# Designing a minibinder for a bacterial glutaredoxin family protein

The binder covers a surface of helices and loops on its target, a bacterial glutaredoxin family protein. Aromatic and other nonpolar side chains lie there among polar and charged ones. The binder is a helical protein of 75 residues. All structures and outcomes here are computed predictions, with no binding measurements behind them.

Target sequence: MDIRSVSGEDRGDVFLYALSTCVWCKKTKALLNELGVAYRYLDVDLVGPGEREAVMREVARWNPQRNFPTLVIDGQRVIIGFKPEQIKEALGR

Starting binder: DELEEIIYLNLKSLLAQGGENAGEYLREFVDAYLTDEDEIDAAEAAVRRLRREFGRDIDDFERLFRRLLRRARAR

In silico complex, binder last:
């Protein structure tokens, strides 16, 4: 599994489940980059087929609809979709 | 199948987000990523899957998407 790390300010455990070809995922990454927040992400469409089933079960645990992006903060708070105001409220300053 | 699944997840995510620009983003997705016959065939299978799942709620989305796919085949 090819989890990517983006350096920035430590605002907690910030993990993004994404698709590499999804415009809303790209917008979410761009916003996190603009905010300067450290985060990790996984482009689910780029994992191998054998790994994707397990990754999708993991996504479903946080987001039963299994749509993207799914942003998980501190293993607890979940923001589904591109929600710039919620993301800024959770991680911005 | 894998290609169809990935396209399905993209379309479902576009559909779920919605908004006034959904059509523009759908067009960008088609133009960038659905360029050969296998990809377009997989996209048609993906939209049939969405249709089965969501029914008539996606009529407008499906109509636009099929128009875009016809354009893509014609290129």
């Amino acid at each position: 599994m090819d989890i990517r790390s983006v350096s920035g300010e430590d605002r907690g455990d910030v993990f993004l489940y994404a698709l590499s070809t999804c415009v809303w995922c790209k917008k979410t990454k761009a916003l996190l980059n603009e905010l300067g927040v450290a985060y990790r992400y996984l482009d689910v469409d780029l994992v191998g087929p054998g790994e994707r089933e397990a990754v999708m079960r993991e996504v479903a645990r946080w987001n039963p609809q299994r749509n993207f992006p799914t942003l998980v903060i501190d293993g607890q708070r979940v923001i589904i979709g591109f929600k710039p105001e919620q993301i800024k409220e959770a991680l911005g300053r | 199948d894998e290609l169809e699944e990935i396209i399905y997840l993209n379309l479902k995510s576009l559909l779920a987000q919605g908004g006034e620009n959904a059509g523009e983003y759908l067009r960008e997705f088609v133009d960038a990523y659905l360029t050969d016959e296998d990809e377009i065939d997989a996209a048609e299978a993906a939209v049939r899957r969405l249709r089965r799942e969501f029914g008539r709620d996606i009529d407008d989305f499906e109509r636009l998407f099929r128009r875009l796919l016809r354009r893509a085949r014609a290129r």

Each variant is made from the incumbent, the best design so far, and compared with it. A positive effect means the variant is predicted to be the better binder.

## E2D/F54Q

Binder Glu2, in helix 1, rests against target Pro49 and forms a salt bridge with target Arg52. Binder Phe54, in helix 3, has no consistent target contact. What happens when they become aspartate and glutamine?

Prediction: The effect is positive, and both replacements carry forward. Asp2 keeps the same partners, while Gln54 stays out of the interface. The contacts do not explain the gain, and neither replacement can be credited alone.

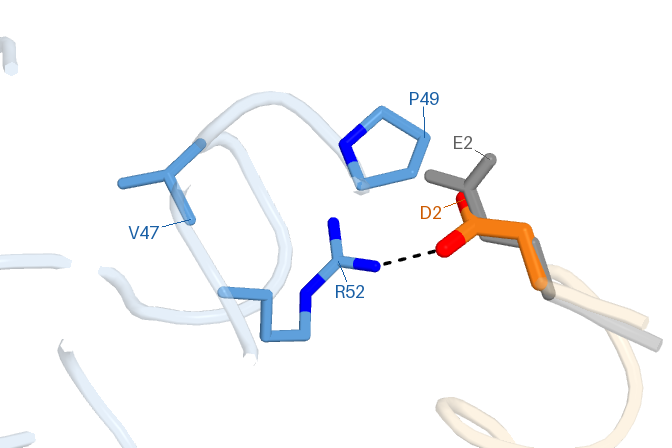
E2D is shown with the old side chain in gray, the new one in orange, and target Val47, Pro49 and Arg52 in blue. In every panel, a dashed line is a polar contact in that particular model; the text counts only contacts that most of the models share.

## A16L

Binder Ala16, in helix 1, touches Asn67 in a target loop. How does the larger leucine fare here?

Prediction: Leucine has a positive effect and joins the incumbent. It retains the contact with target Asn67 and also reaches Gln65, probably covering more of the loop than a methyl group can.

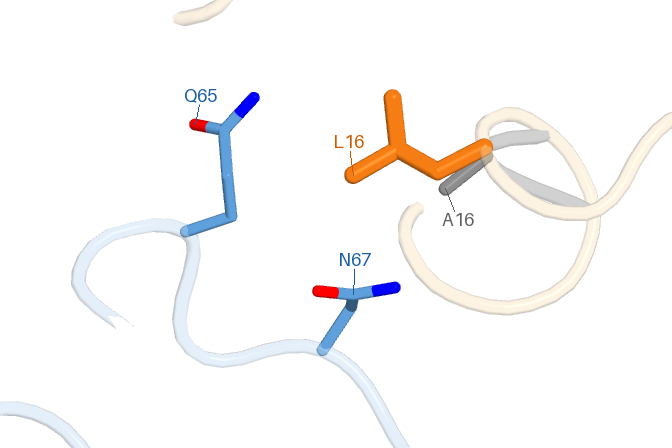
A16L is shown beside target Gln65 and Asn67.

## Q17A/Y25H

Binder Gln17, in helix 1, lies against target Trp24 and Phe82 and hydrogen-bonds to the Phe82 backbone. Binder Tyr25, in helix 2, contacts target Val23, Trp24 and Lys27, with a hydrogen bond to the lysine. What do alanine and histidine do in their places?

Prediction: The effect is strongly negative, so the incumbent stays. Ala17 keeps only target Trp24, and His25 keeps target Val23 and Trp24. Losing both hydrogen bonds and some packing is a likely cause, though the cost cannot be divided between the replacements.

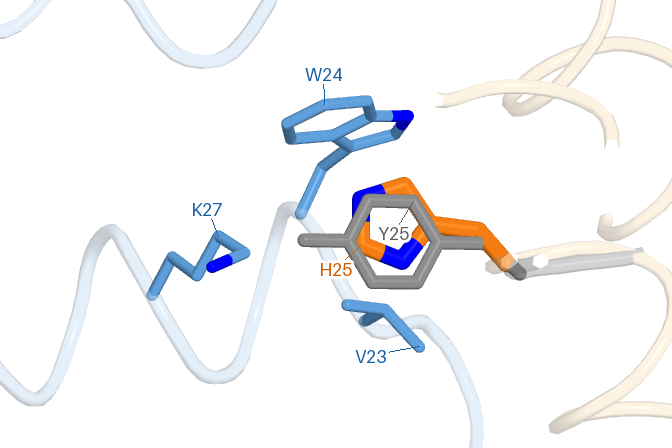
Y25H is shown with target Val23, Trp24 and Lys27.

## I6P/Q17W

In helix 1, binder Ile6 sits against target Asp45 and Arg52, while binder Gln17 spans target Trp24 and Phe82. What follows from proline at 6 and tryptophan at 17?

Prediction: A large negative effect rules this pair out. The binder cannot be placed reliably, leaving its new contacts unknown. Proline lacks the backbone NH that a helix uses for hydrogen bonding, and tryptophan may crowd the site; either could be responsible.

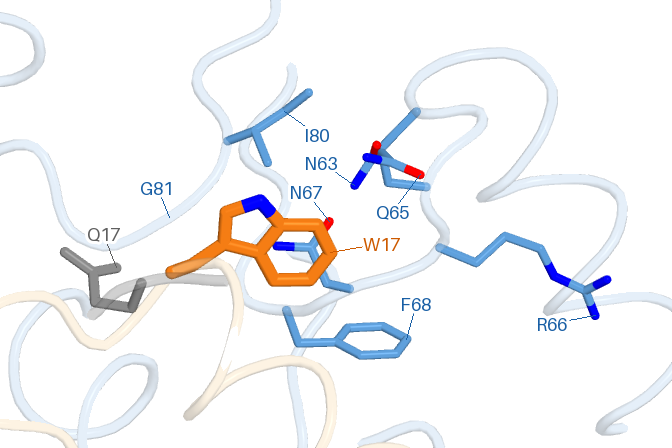
Q17W, overlaid on the earlier design's pose, is shown near target Asn67, Phe68, Ile80 and Gly81.

## S13W

Binder Ser13, in helix 1, touches target Phe68 and hydrogen-bonds to its backbone. What is the effect of tryptophan here?

Prediction: It is strongly negative, and serine stays. No dependable binding arrangement emerges. Serine's bond implies a close approach to the target loop, which probably leaves too little room for an indole ring.

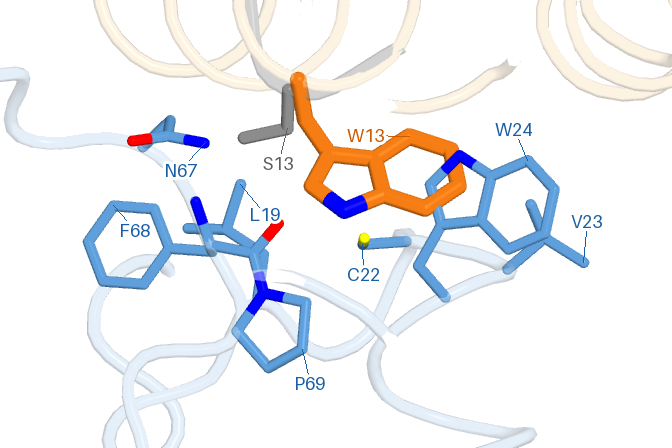
S13W, overlaid on the earlier design's pose, is shown among target Leu19, Cys22, Trp24 and Phe68.

## Q17E

Binder Gln17 contacts target Trp24 and Phe82 and bonds to the latter's backbone. How does glutamate, similar in shape but charged, compare?

Prediction: The effect is negative and large, leaving the incumbent unchanged. Glu17 touches target Trp24, Ile80 and Gly81, hydrogen-bonds to Asn67 and forms a salt bridge with Lys83, but loses Phe82. Glutamine's amide can donate a hydrogen bond, whereas a carboxylate only accepts. The original interaction with Phe82 seems to be worth more than the new contacts.

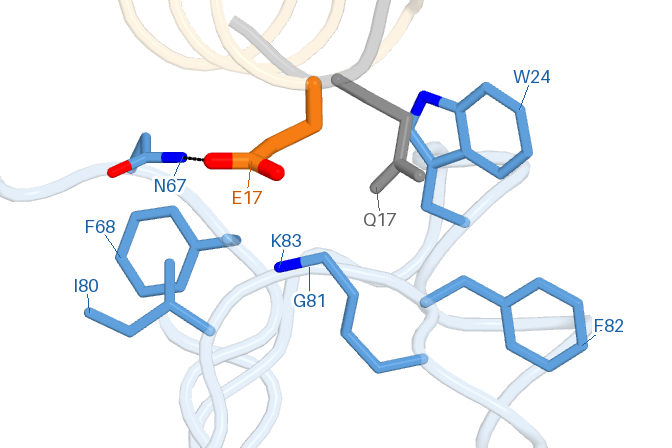
Q17E is shown with target Trp24, Asn67, Phe82 and Lys83.

## K12Y

Binder Lys12, in helix 1, hydrogen-bonds to the backbone of target Gln65. What does tyrosine do at this position?

Prediction: Tyrosine has a negative effect and is not kept. It preserves the backbone bond and adds packing against target Gln65 and Asn67, so the contacts do not account for the decline. A flexible, positively charged side chain may simply suit this loop better.

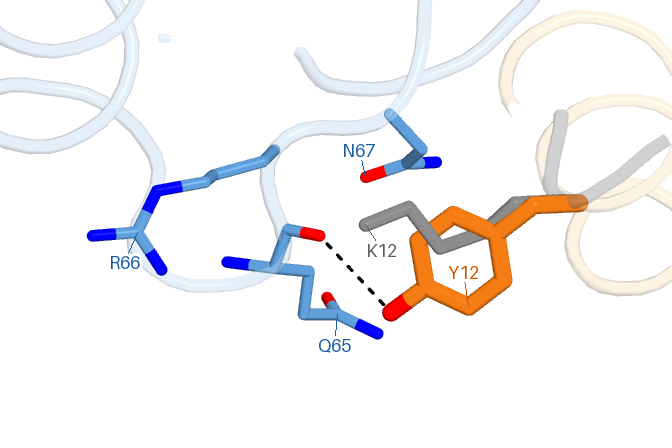
K12Y is shown next to target Gln65, Arg66 and Asn67.

## L9V

Binder Leu9, in helix 1, nestles against target Met56 and Phe68. What happens with valine, one carbon smaller?

Prediction: The effect is strongly negative, and leucine remains. Val9 only grazes target Arg66, and the binder shifts on the target. Valine is also nonpolar, but probably lacks the reach to fill this hydrophobic patch.

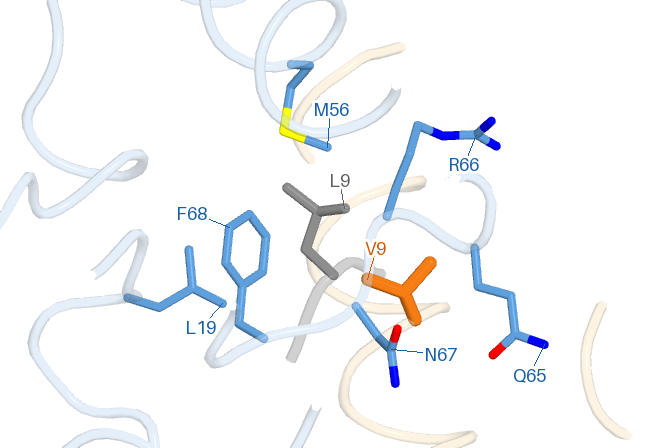
L9V is shown with target Leu19, Met56, Arg66 and Phe68.

## L9N/Q17N

Binder Leu9 meets target Met56 and Phe68, and binder Gln17 meets target Trp24 and Phe82. What if both become asparagine?

Prediction: Together they have a strongly negative effect and are dropped. The variant has no trustworthy placement on the target. Plausibly, Asn9 brings a polar amide to a nonpolar patch and Asn17 is too short for the backbone bond, but this variant cannot separate the two.

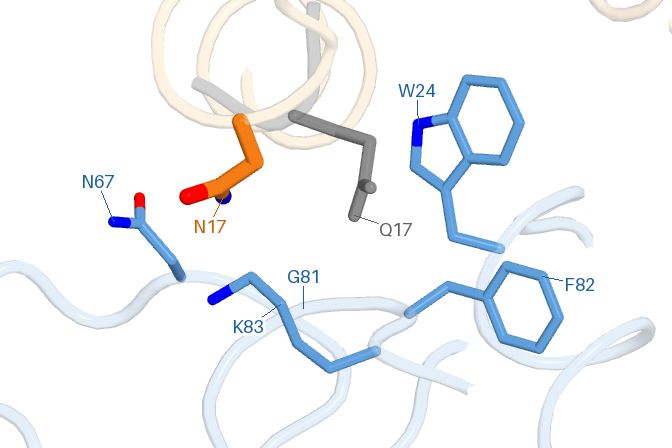
Q17N is shown near target Trp24, Asn67, Gly81 and Phe82.

## L14Y

Binder Leu14, in helix 1, makes only glancing contact with target Val23 and Trp24. How does tyrosine fare in its place?

Prediction: The effect is positive, making this variant the incumbent. Tyr14 lies against target Cys22, Val23 and Trp24 and hydrogen-bonds to the Val23 backbone. Binder Asn10 also gains contact with target Leu19. The ring probably fills space that leucine leaves open, while the hydroxyl secures it to the main chain.

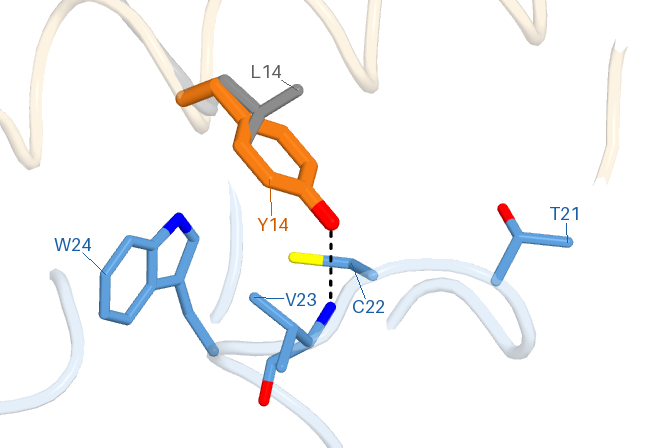
L14Y is shown beside target Thr21, Cys22, Val23 and Trp24.

## K12A

Binder Lys12 reaches the backbone of target Gln65 with a hydrogen bond. What is the effect of alanine here?

Prediction: It is strongly negative, so lysine is retained. Ala12 loses the bond and merely brushes target Asn67. Binder Asn10, Tyr14 and Leu16 also lose their contacts with target Leu19, Cys22 and Gln65, respectively. This suggests that lysine helps seat the whole helix.

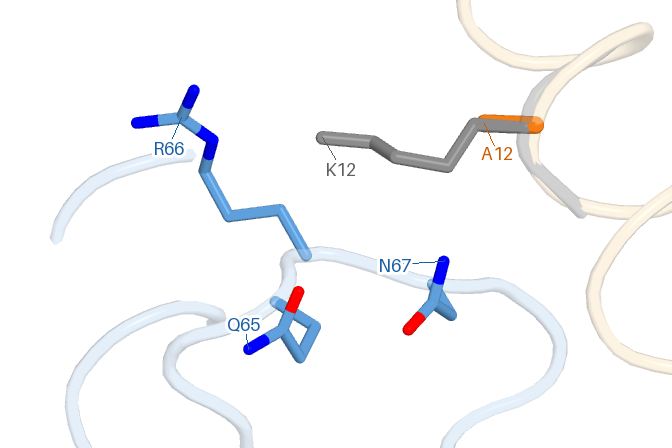
K12A is shown with target Gln65, Arg66 and Asn67.

## L9F/Y33L

In the incumbent, Leu9 contacts target Leu19, Met56 and Phe68. Binder Tyr33, in helix 2, touches target Thr21 and hydrogen-bonds to target Lys26. What comes of phenylalanine at 9 and leucine at 33?

Prediction: The pair has a large negative effect, and neither is kept. Phe9 contacts target Met56, Arg66 and Phe68 but not Leu19. Leu33 keeps target Thr21 without the Lys26 bond, and binder Tyr14 loses target Cys22. A poorly fitting ring, the missing hydroxyl or both may be to blame.

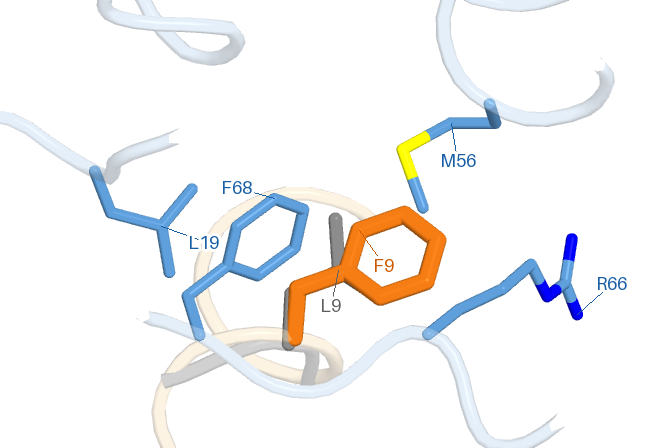
L9F is shown among target Leu19, Met56, Arg66 and Phe68.

## E5D/F29Q

Binder Glu5, in helix 1, has no persistent target contact, and binder Phe29, in helix 2, only skims target Thr21. How do aspartate and glutamine compare?

Prediction: Their effect is negative, and the incumbent stands. Asp5 still has no regular partner. Gln29 gains a hydrogen bond to the target Thr21 backbone, while binder Tyr14 loses target Cys22. Aspartate's weaker preference for helices, or the loss of a ring that supports the binder's fold, might outweigh the new bond.

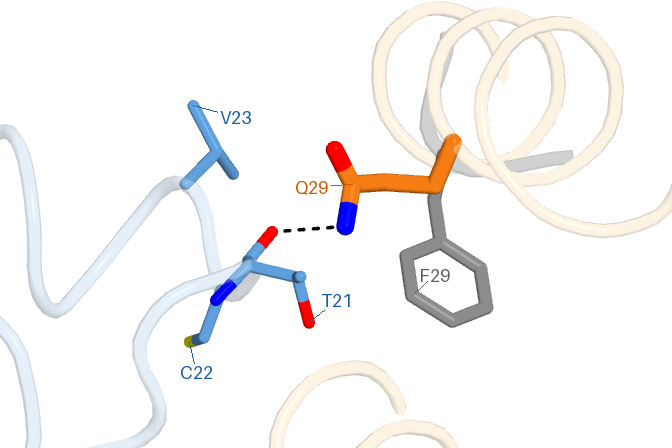
F29Q is shown near target Thr21, Cys22 and Val23.

## L3F/N10D

In helix 1, binder Leu3 makes no lasting target contact, while binder Asn10 touches target Leu19 and hydrogen-bonds to target Thr21. What happens with phenylalanine at 3 and aspartate at 10?

Prediction: The effect is strongly negative, and the variant is set aside. Its position on the target is too uncertain to assign contacts. Burying a charge at position 10 is a plausible cost, although Phe3 may also contribute.

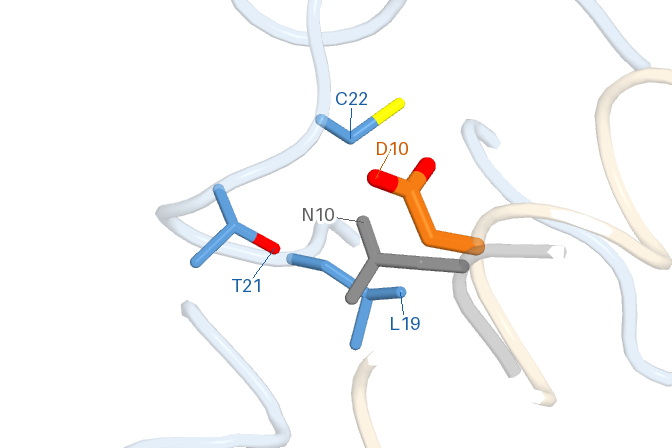
N10D is shown with target Leu19, Thr21 and Cys22.

## S13A

Binder Ser13 sits against target Phe68, hydrogen-bonded to its backbone. What does alanine do here?

Prediction: Alanine has a negative effect, so serine stays. Ala13 makes only faint contact with target Cys22, Trp24 and Phe68. Binder Asn10 loses target Leu19, and binder Tyr14 loses target Cys22 and Trp24. Small size alone seems insufficient: the hydroxyl probably holds this part of the helix in place.

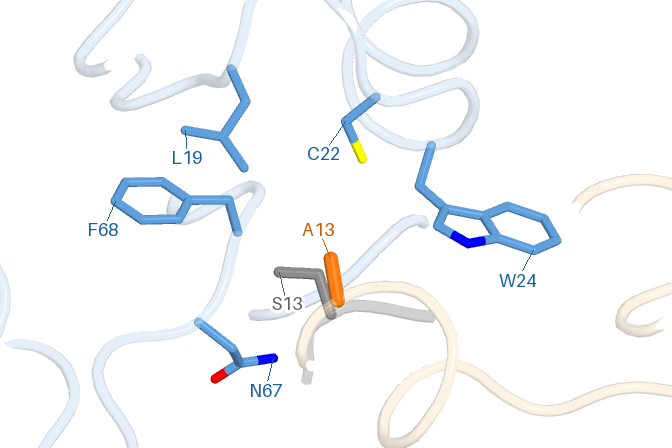
S13A is shown near target Cys22, Trp24 and Phe68.

## A22T/F29Y

In helix 2, binder Ala22 has no regular target partner, and binder Phe29 lightly touches target Thr21. What follows from threonine at 22 and tyrosine at 29?

Prediction: A positive effect brings both into the incumbent. Thr22 remains without a consistent contact, and Tyr29 still only brushes target Thr21. The contacts offer no explanation, and the contribution of each replacement is unknown.

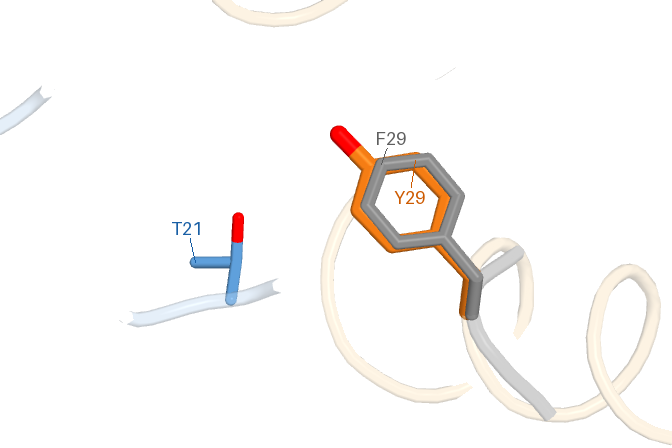
F29Y is shown beside target Thr21.

## K12E

Binder Lys12 bonds to the backbone of target Gln65 and lies near target Arg66, which is also positively charged. What happens when glutamate reverses the binder's charge here?

Prediction: The effect is strongly negative, and lysine remains. Glu12 scarcely contacts target Gln65, Arg66 and Asn67. Binder Asn10 loses target Leu19, and binder Tyr14 loses target Trp24. Glutamate cannot act as a hydrogen-bond donor as lysine does, and the backbone bond appears to matter more than relieving the repulsion.

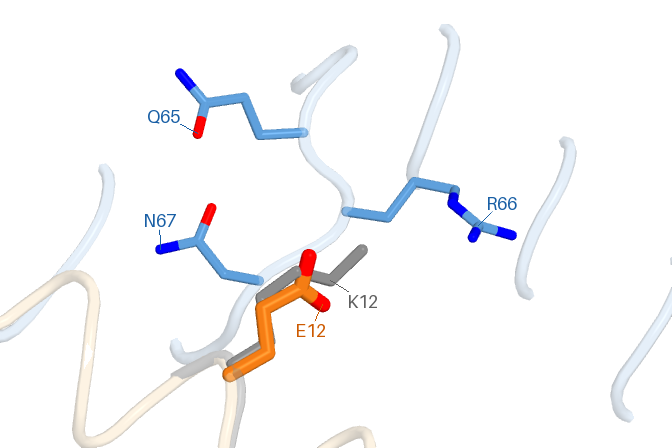
K12E is shown alongside target Gln65, Arg66 and Asn67.

## S13V

Binder Ser13 both touches target Phe68 and bonds to its backbone. How does the branched, nonpolar valine compare?

Prediction: Its effect is negative by a wide margin, and the incumbent holds. Val13 contacts target Trp24 and Phe68 without the hydrogen bond. Binder Leu9, Asn10 and Tyr14 lose target Phe68, Leu19 and Cys22, respectively. Added bulk probably displaces the helix, compounding the loss of the hydroxyl.

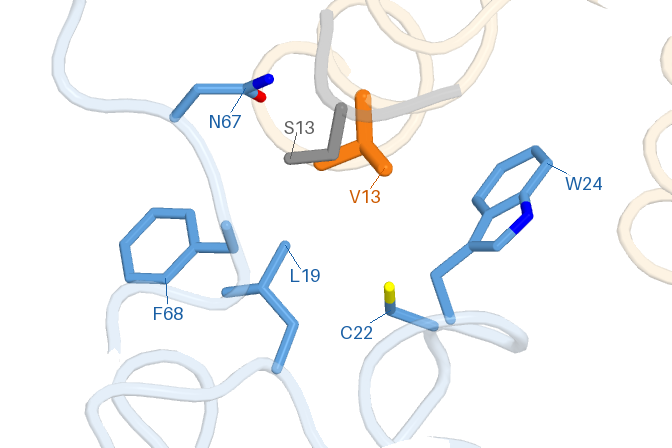
S13V is shown among target Leu19, Cys22, Trp24 and Phe68.

## The resulting design

The best design overall carries E2D/L14Y/A16L/A22T/F29Y/F54Q. It is predicted to be a far better binder than the starting design, and its interface is modelled with confidence.

Final binder: DDLEEIIYLNLKSYLLQGGENTGEYLREYVDAYLTDEDEIDAAEAAVRRLRREQGRDIDDFERLFRRLLRRARAR

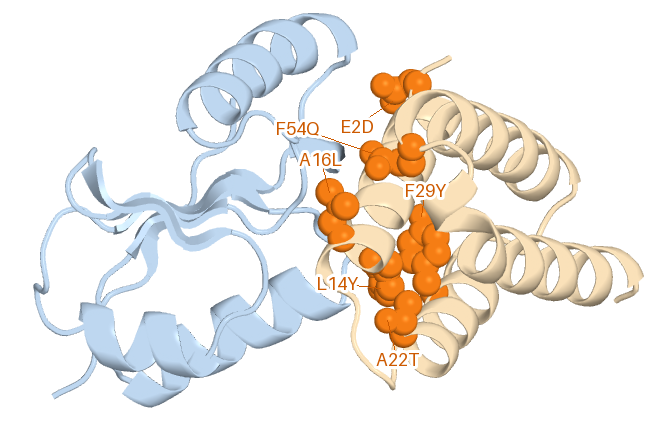
The whole final complex is shown with the target in pale blue, the binder in pale orange, and side chains that differ from the start as orange spheres.

## What this target wants from a binder

The predictions favor a helix 1 whose side chains hydrogen-bond to the target's backbone: binder Lys12 to target Gln65, Ser13 to target Phe68, Tyr14 to target Val23 and Gln17 to target Phe82. These positions appear to want, in order, a long flexible donor, a small hydroxyl, an aromatic ring with a hydroxyl and a long neutral amide.

Around these bonds, the predictions favor leucine at binder position 9, against target Leu19, Met56 and Phe68, and at 16, against target Gln65 and Asn67. Binder Asn10 bonds to target Thr21. Target Arg52 is met by binder Ile6 and, in the final model, by salt bridges from binder Asp2 and Glu5. From helix 2, Tyr25 and Tyr33 bond to target Lys27 and Lys26, respectively. Positions 2, 5, 6, 10, 25 and 33 change only in pairs of replacements, so their individual needs are less certain.

The predictions argue against shortening Leu9, enlarging Ser13 or removing its hydroxyl, trimming Lys12, and placing acids at binder positions 12 or 17. Proline within helix 1 and an acid at 10 are also suspect. New contacts are no guarantee of a gain: the favored designs add packing where the fit is loose and keep the existing backbone hydrogen bonds intact.